Client: How does a binder grip a surface crowded with aspartates and glutamates, with tyrosines and greasy side chains among them? That is the problem at this site on ArdA, an antirestriction protein from a Rhodocyclaceae bacterium.

The target is: MKGDTEIDNSADTIDSRDIIDRIEYLRNEEGGDQFTDEEAAELAALTALAEEAEGYCDDWQYGATLIRESYFEDYAQEMASDIGAINNDYGWPLNCIDWEQAARELKQDYTSFDFDGVTYYGR

My starting design, an 88-residue minibinder, is: VAKATAAERRRARRRALDRDSREYFLRVLFDLYHEIKGKVKHMNPNERVLAAYILRRIQSGGGDKLSDRIIEQYAFLLRRFLRRRRRA

Predicted structure:
Amino acid sequence: MKGDTEIDNSADTIDSRDIIDRIEYLRNEEGGDQFTDEEAAELAALTALAEEAEGYCDDWQYGATLIRESYFEDYAQEMASDIGAINNDYGWPLNCIDWEQAARELKQDYTSFDFDGVTYYGR
Amino acid sequence: VAKATAAERRRARRRALDRDSREYFLRVLFDLYHEIKGKVKHMNPNERVLAAYILRRIQSGGGDKLSDRIIEQYAFLLRRFLRRRRRA
């Protein structure tokens, strides 16, 4: 069931629609007897993230992907495969690509956000 | 008329949201296609190959058959080209 699953900063990617759903769920639970301090902290963190990211992610309501800083290079490789710019063959010359450089170039179109001390990139 | 449960309403809302998102991104791709189809030759070689691949996928009727993930990624890449062109 969407919106009833905790969202924290351990995920490699986060869909903005999941954040929107989780915030709505937590706001409906706020003030109830079973609303925990952990849930209050989560709601505060997600609200802060959403308020900042919404201003930089034009597609926030339709589906923006936040990518954890530690995952961004892998994300660039997955995107290249998904769009057919490369295939899934690991042989030469694909094992010679400078993915660190490719990720840096892709990242130029992204904005960084803080989510509880972990950097995520979104657009 | 039977009333939907809260869980059923959330699932229906999410399905509607996903459908609206797909339609939104397909419209974005269509508008971007029209903006850049006359400007492909001003791209660097790597951008030209990727843009040609994406545009061919859209033109071949692939829009209906592309996954939502790929549609979103194509929209991002075409928008990225337009932003770089405006800044240059």

Consultant: It has to accommodate those charges while covering the nonpolar patches. Every structure and outcome here is computed, and none is measured.

Client: Is Y24Q predicted to impair binding?

Consultant: Yes, predicted binding is impaired. In the template, our best design so far, binder Tyr24 hydrogen-bonds to target Asp59 and lies against it and Tyr62. The variant cannot be placed reliably, so I can only infer that glutamine misses the ring's broad surface.

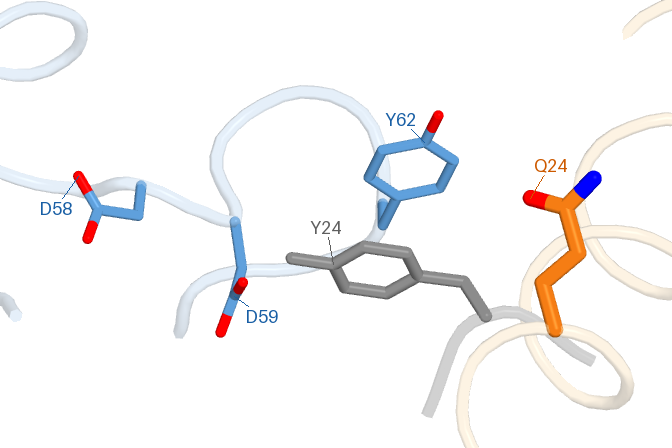
Y24Q on the template's pose near target Asp59 and Tyr62, with the old side chain gray, the new one orange and target residues blue. Only one of the repeated predictions is pictured each time, with dashes for its possible hydrogen bonds; some don't hold up in repeat predictions, and the text doesn't count them.

Client: I only have budget for variants expected to bind better. Does S21L qualify?

Consultant: It doesn't; predicted binding goes down. Binder Ser21, in the first helix, hydrogen-bonds to the backbone of target Tyr62. Leucine has no hydroxyl and may be too bulky, though its placement is uncertain.

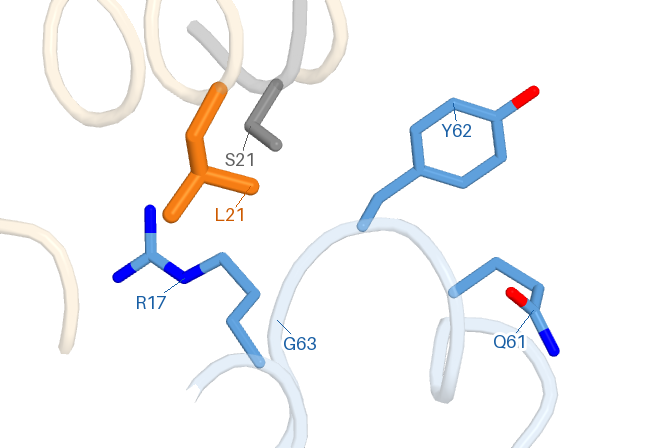
S21L beside target Arg17, Tyr62 and Gly63.

Client: True or false: L50F, R69P, R80E and R87E together would boost predicted affinity.

Consultant: False; predicted affinity goes down, and no dependable complex emerges. The template's Leu50 touches target Ile83, its Arg69 pairs with Glu78 and Asp82, and its Arg80 with Asp109; its Arg87 has no regular partner. Proline could disturb the third helix and glutamate could repel the target's acids, but neither is tested alone.

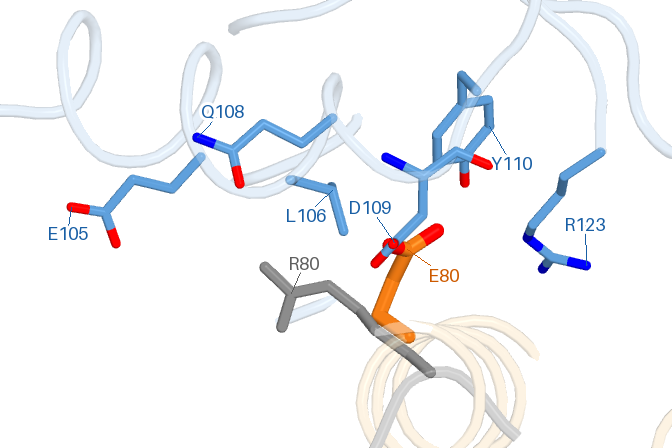
R80E on the template's pose, near target Glu105 and Asp109.

Client: With R13E, Q73K, R79E and R80S, is modelled binding tightened or loosened?

Consultant: Loosened, by the look of the prediction, with the pose in doubt. Binder Arg13 pairs with target Asp21 and Glu24, binder Arg79 with Asp59, and binder Arg80 with Asp109, while binder Gln73 rests on Met79. Reversing or removing so much positive charge probably suits this acidic surface poorly.

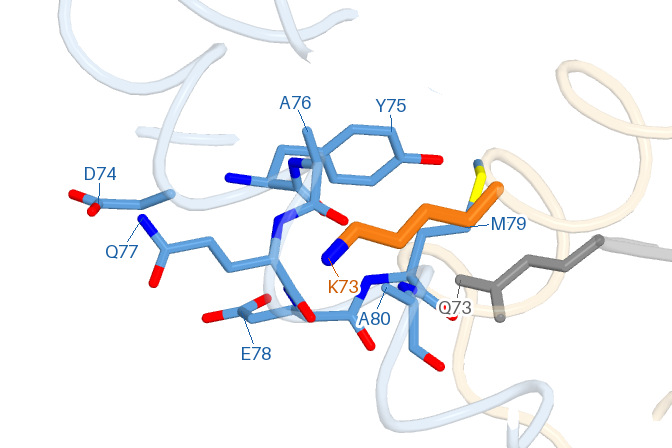
Q73K on the template's pose, near target Tyr75, Glu78 and Met79.

Client: Is the variant with R13H, Y74W, F76E and L77V an improvement or a regression?

Consultant: A predicted regression, without a trustworthy pose. Binder Tyr74, Phe76 and Leu77 cover a patch including target Met79, Ile83 and Leu106. Glutamate at 76 would bring negative charge beside target Asp109, and histidine at 13 is a poor substitute in salt bridges. Either could contribute.

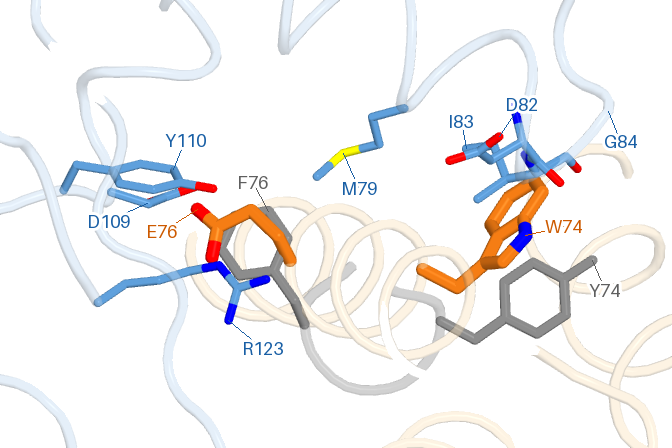
F76E and Y74W on the template's pose, near target Met79, Ile83 and Asp109.

Client: Tell me whether E72K, Y74F and R80Y together improve affinity.

Consultant: No, predicted affinity drops. They replace the binder's salt bridges from Glu72 to target Arg123 and from Arg80 to Asp109, and take the hydroxyl off the ring touching Ile83. With no convincing arrangement to inspect, I cannot apportion blame.

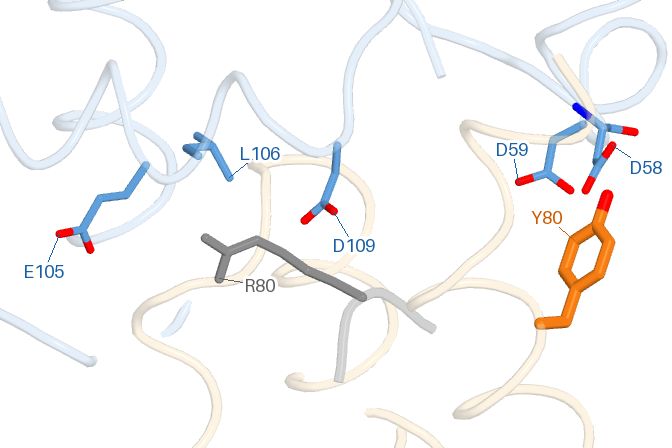
R80Y on the template's pose, near target Glu105, Leu106 and Asp109.

Client: Does A7S impair binding?

Consultant: Yes, in the prediction, and the pose becomes uncertain. Binder Ala7 touches only target Met1. Serine is more polar and less inclined to form a helix, but that small contact hardly explains the result.

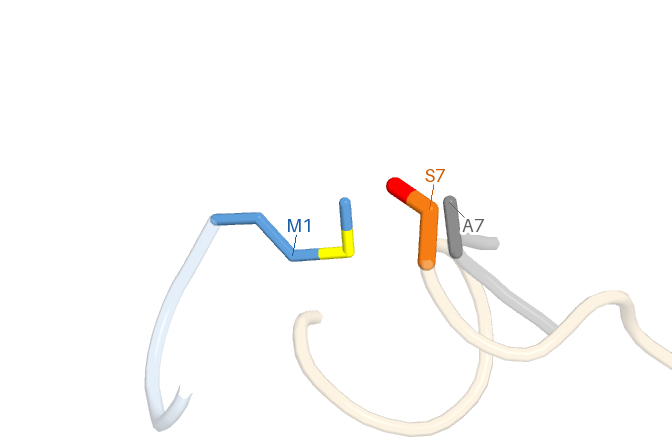
A7S on the template's pose, beside target Met1.

Client: Do R14A, E72D and F76V together earn a place in my budget?

Consultant: They don't; computed binding goes down, and the docking is unresolved. Alanine cannot make binder Arg14's salt bridges to target Asp18 and Asp21. Aspartate shortens the reach toward target Arg123, and valine offers Met79 and Tyr110 less surface than a ring. All are plausible costs.

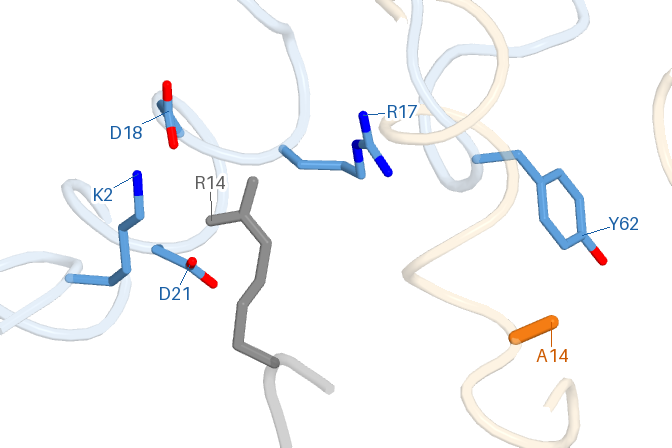
R14A on the template's pose, near target Arg17, Asp18 and Asp21.

Client: True or false: Y74F, F76H and R84E would raise affinity.

Consultant: False; expected affinity falls, with no reliable placement. The first two alter the binder's rings over target Ile83 and Met79. Binder Arg84 has no lasting contact, though reversing its charge might weaken the overall attraction. The contacts single out no cause.

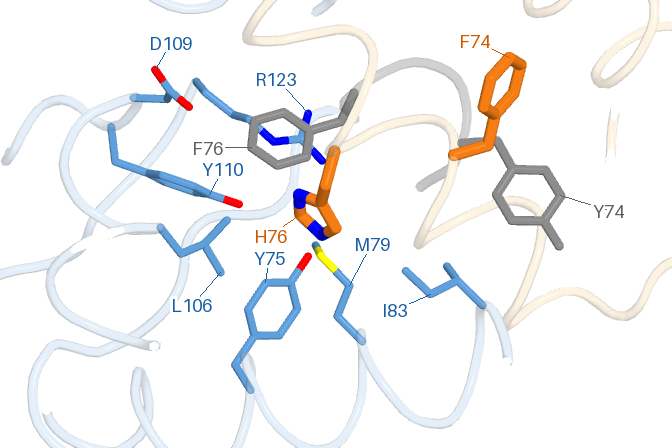
F76H and Y74F on the template's pose, near target Met79, Ile83 and Asp109.

Client: Do R13Y, E72P, Q73A and Y74I tighten or loosen binding?

Consultant: They loosen it, going by the prediction, and leave the pose unsettled. Binder positions 13 and 72 give up the charges behind their salt bridges, while 73 and 74 offer less to target Met79 and Ile83. Proline may also kink the helix.

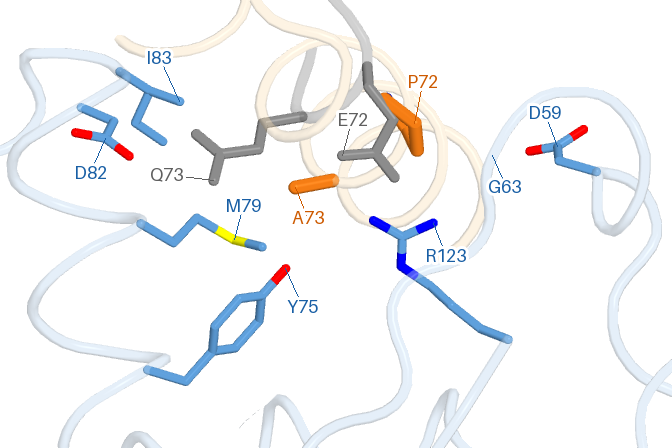
Q73A and E72P on the template's pose, near target Met79 and Arg123.

Client: Is E72K alone an improvement or a regression?

Consultant: A large predicted improvement, and it becomes the template. The binder gives up its salt bridge to target Arg123, and Lys72 instead hydrogen-bonds to the backbone of target Gly63, despite lying near target Arg17. Binder Arg10 moves from target Met1 to Tyr25, and binder Gln73 gains Asp82. I infer that lysine suits the acidic surroundings better, so Y74F, R80Y or both probably outweighed it earlier.

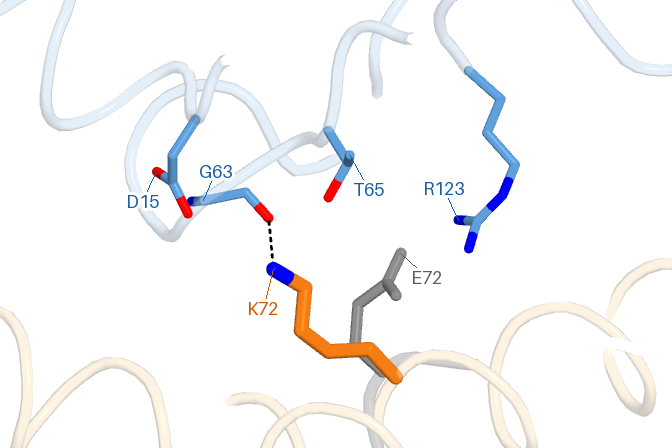
E72K among target Asp15, Gly63, Thr65 and Arg123.

Client: Would I70A, Q73E and R79D improve affinity?

Consultant: No, modelled affinity drops. Binder Glu73 gains a salt bridge to target Arg123, but Ala70 only grazes the Asp82 that isoleucine leaned on, and Asp79 loses arginine's pairing with target Asp59. The binder's second helix also lets go of target Ile83. Thinner packing and added negative charge may both matter.

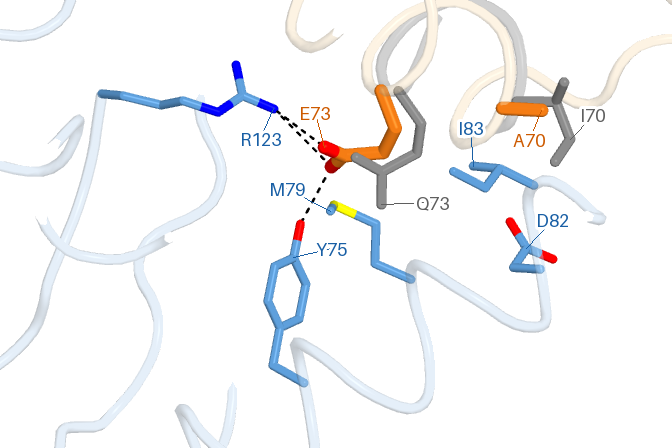
Q73E and I70A near target Met79, Asp82, Ile83 and Arg123.

Client: Do L17R, V49R, I70R and F76H impair binding?

Consultant: No, they improve predicted binding, and all enter the template. Where leucine only touched target Arg17, the binder's new Arg17 also pairs with Asp21 and Glu24. Binder Arg49 reaches the backbone of target Gly84, which valine did not, and binder Arg70 turns simple contact with Asp82 into a salt bridge. Binder His76 keeps most of phenylalanine's neighbors and hydrogen-bonds to Asp109.

The gain comes despite binder Arg79 losing target Asp59. Credit belongs to the group, particularly since F76H also appeared in a poorer variant.

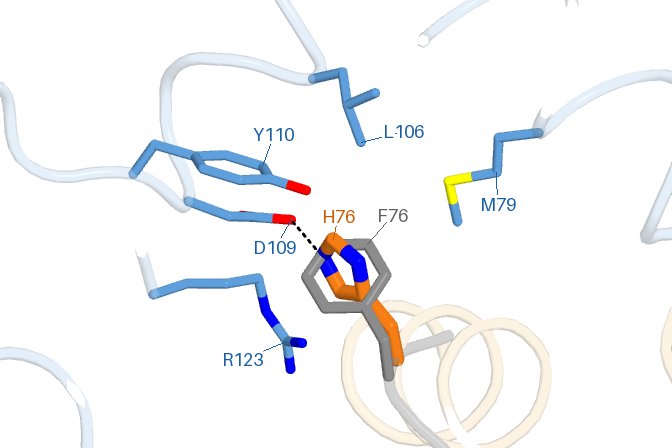
F76H among target Met79, Leu106, Asp109, Tyr110 and Arg123.

Client: On my budget, does the combination F25K, R69Q, R70K and L77A qualify?

Consultant: It doesn't; predicted binding goes down. Binder Phe25 lies against target Asp59 and Tyr62, whereas lysine leaves Asp59 for the backbone of Tyr62 and Gly63. Binder Gln69 reduces a salt bridge with target Asp82 to a hydrogen bond, while Lys70 keeps its bridge and Ala77 still touches Ile83. The lost ring and the lost charge at 69 are my suspects.

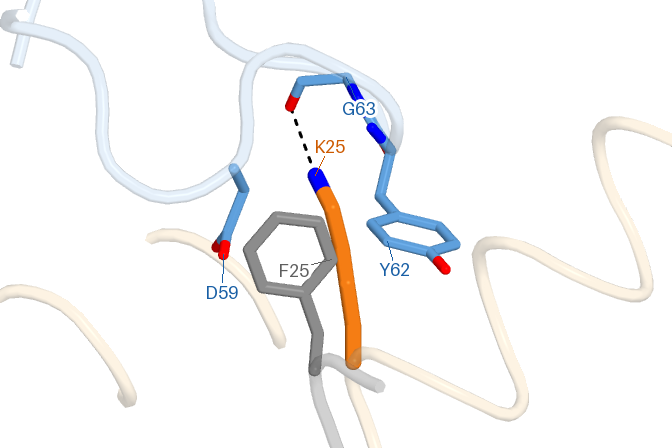
F25K beside target Asp59, Tyr62 and Gly63.

Client: True or false: R17K, D20F, Y24R and R69L would boost affinity.

Consultant: False; predicted affinity stays about level, so the template stands. Binder Lys17 keeps target Asp21 but loses Glu24, and binder Leu69 abandons Asp82. In return, binder Phe20 settles against Tyr62, binder Arg24 turns tyrosine's hydrogen bond with Asp59 into a salt bridge, and binder Arg57 picks up Asp82. Gains and losses seem to cancel.

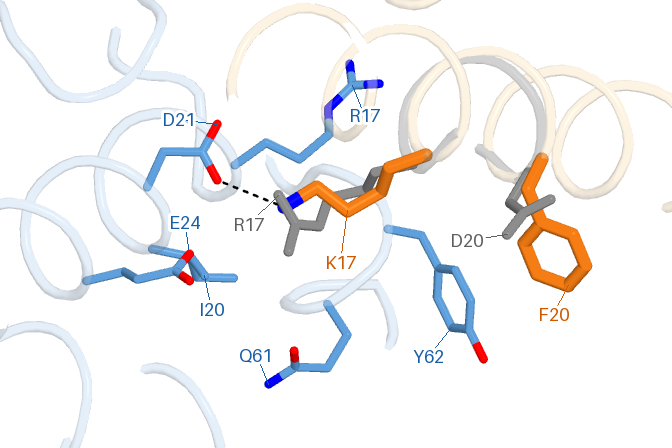
R17K and D20F near target Asp21, Glu24 and Tyr62.

Client: With R14T, R49Q and R70L, is binding tighter or looser?

Consultant: Looser, as modelled, and the binder shifts position. Its Thr14 loses arginine's salt bridges to target Asp18 and Asp21, its Gln49 no longer holds Gly84, and its Leu70 touches Asp82 without neutralizing it. Stripping arginine from every helix probably weakens the anchoring.

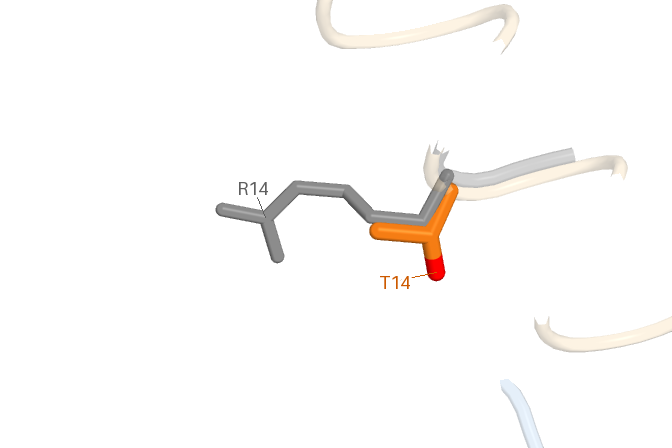
R14T, with the earlier binder laid onto the new pose.

Client: Are L50V, Q73H and L77A together an improvement or a regression?

Consultant: A predicted improvement, so they join the template. Binder His73 keeps glutamine's contacts with target Met79 and Asp82 and adds packing and a hydrogen bond with Tyr75. Binder Val50 touches Ile83 as well as Ala85, while Ala77 retains Ile83 and binder Ile54 now reaches it. Smaller side chains may let the helices sit closer, though none is isolated and L77A also featured in a weaker variant.

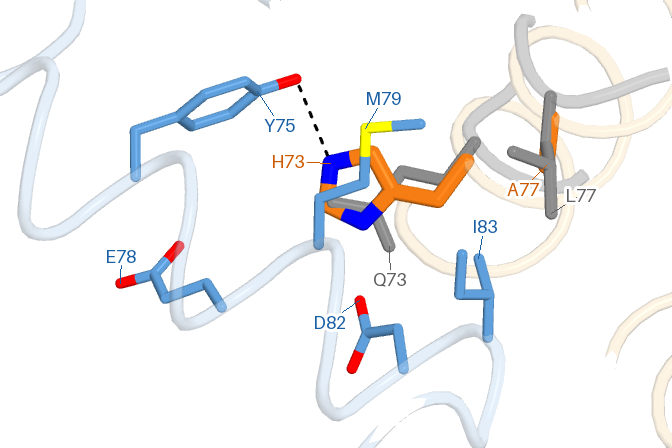
Q73H and L77A near target Tyr75, Met79, Asp82 and Ile83.

Client: Tell me whether D20E improves affinity.

Consultant: No, computed affinity is essentially steady, and the template keeps aspartate. Either acid at binder position 20 only brushes target Tyr62, so the extra length apparently finds nothing useful.

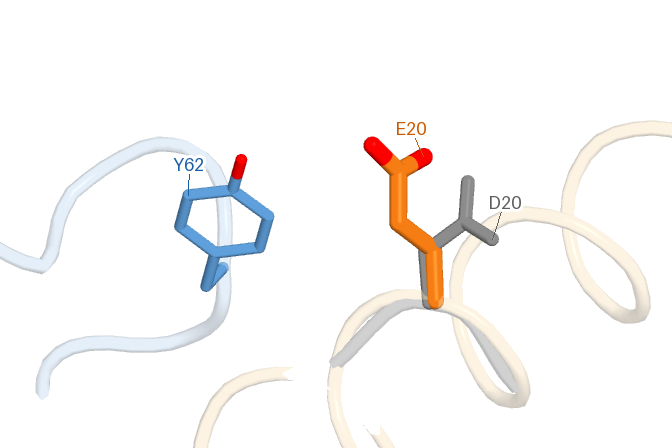
D20E beside target Tyr62.

Client: Which design comes out best overall?

Consultant: The one carrying L17R, V49R, L50V, I70R, E72K, Q73H, F76H and L77A. Its predicted binding is far better than the starting design's, and its interface is modelled with confidence.

Its sequence is: VAKATAAERRRARRRARDRDSREYFLRVLFDLYHEIKGKVKHMNPNERRVAAYILRRIQSGGGDKLSDRRIKHYAHALRRFLRRRRRA

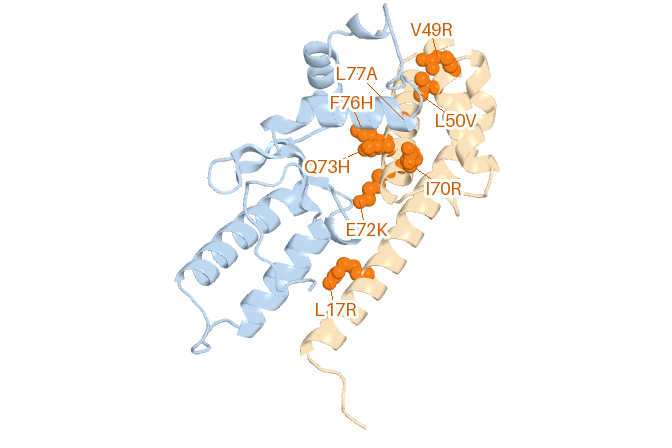
The final complex, with the target pale blue, the binder pale orange and the side chains that differ from the start as orange spheres.

Client: What does this target want from a binder?

Consultant: The predictions favor positive side chains facing its acids: binder arginines 13, 14 and 17 against target Asp18, Asp21 and Glu24, arginines 69 and 70 against Asp82, and arginine 80 against Asp109. The clearest single gain is lysine at binder 72, which in the final model bonds to target Gly63 and pairs with Asp15.

Around target Asp59 and Tyr62, they favor serine at binder 21 and aromatic rings at 24 and 25, although arginine at 24 is tolerated in combination. Target Ile83 takes nonpolar cover from binder 50, 53, 54, 74 and 77, with binder Arg49 holding the neighboring backbone. Around target Met79, histidines at binder 73 and 76 supply both packing and hydrogen bonds, though their support comes only from grouped substitutions.

The predictions argue against leucine at 21, glutamine at 24 and serine at 7. Less directly, they discourage proline in the third helix, replacing interface residues with acids, and removing several arginines without compensation.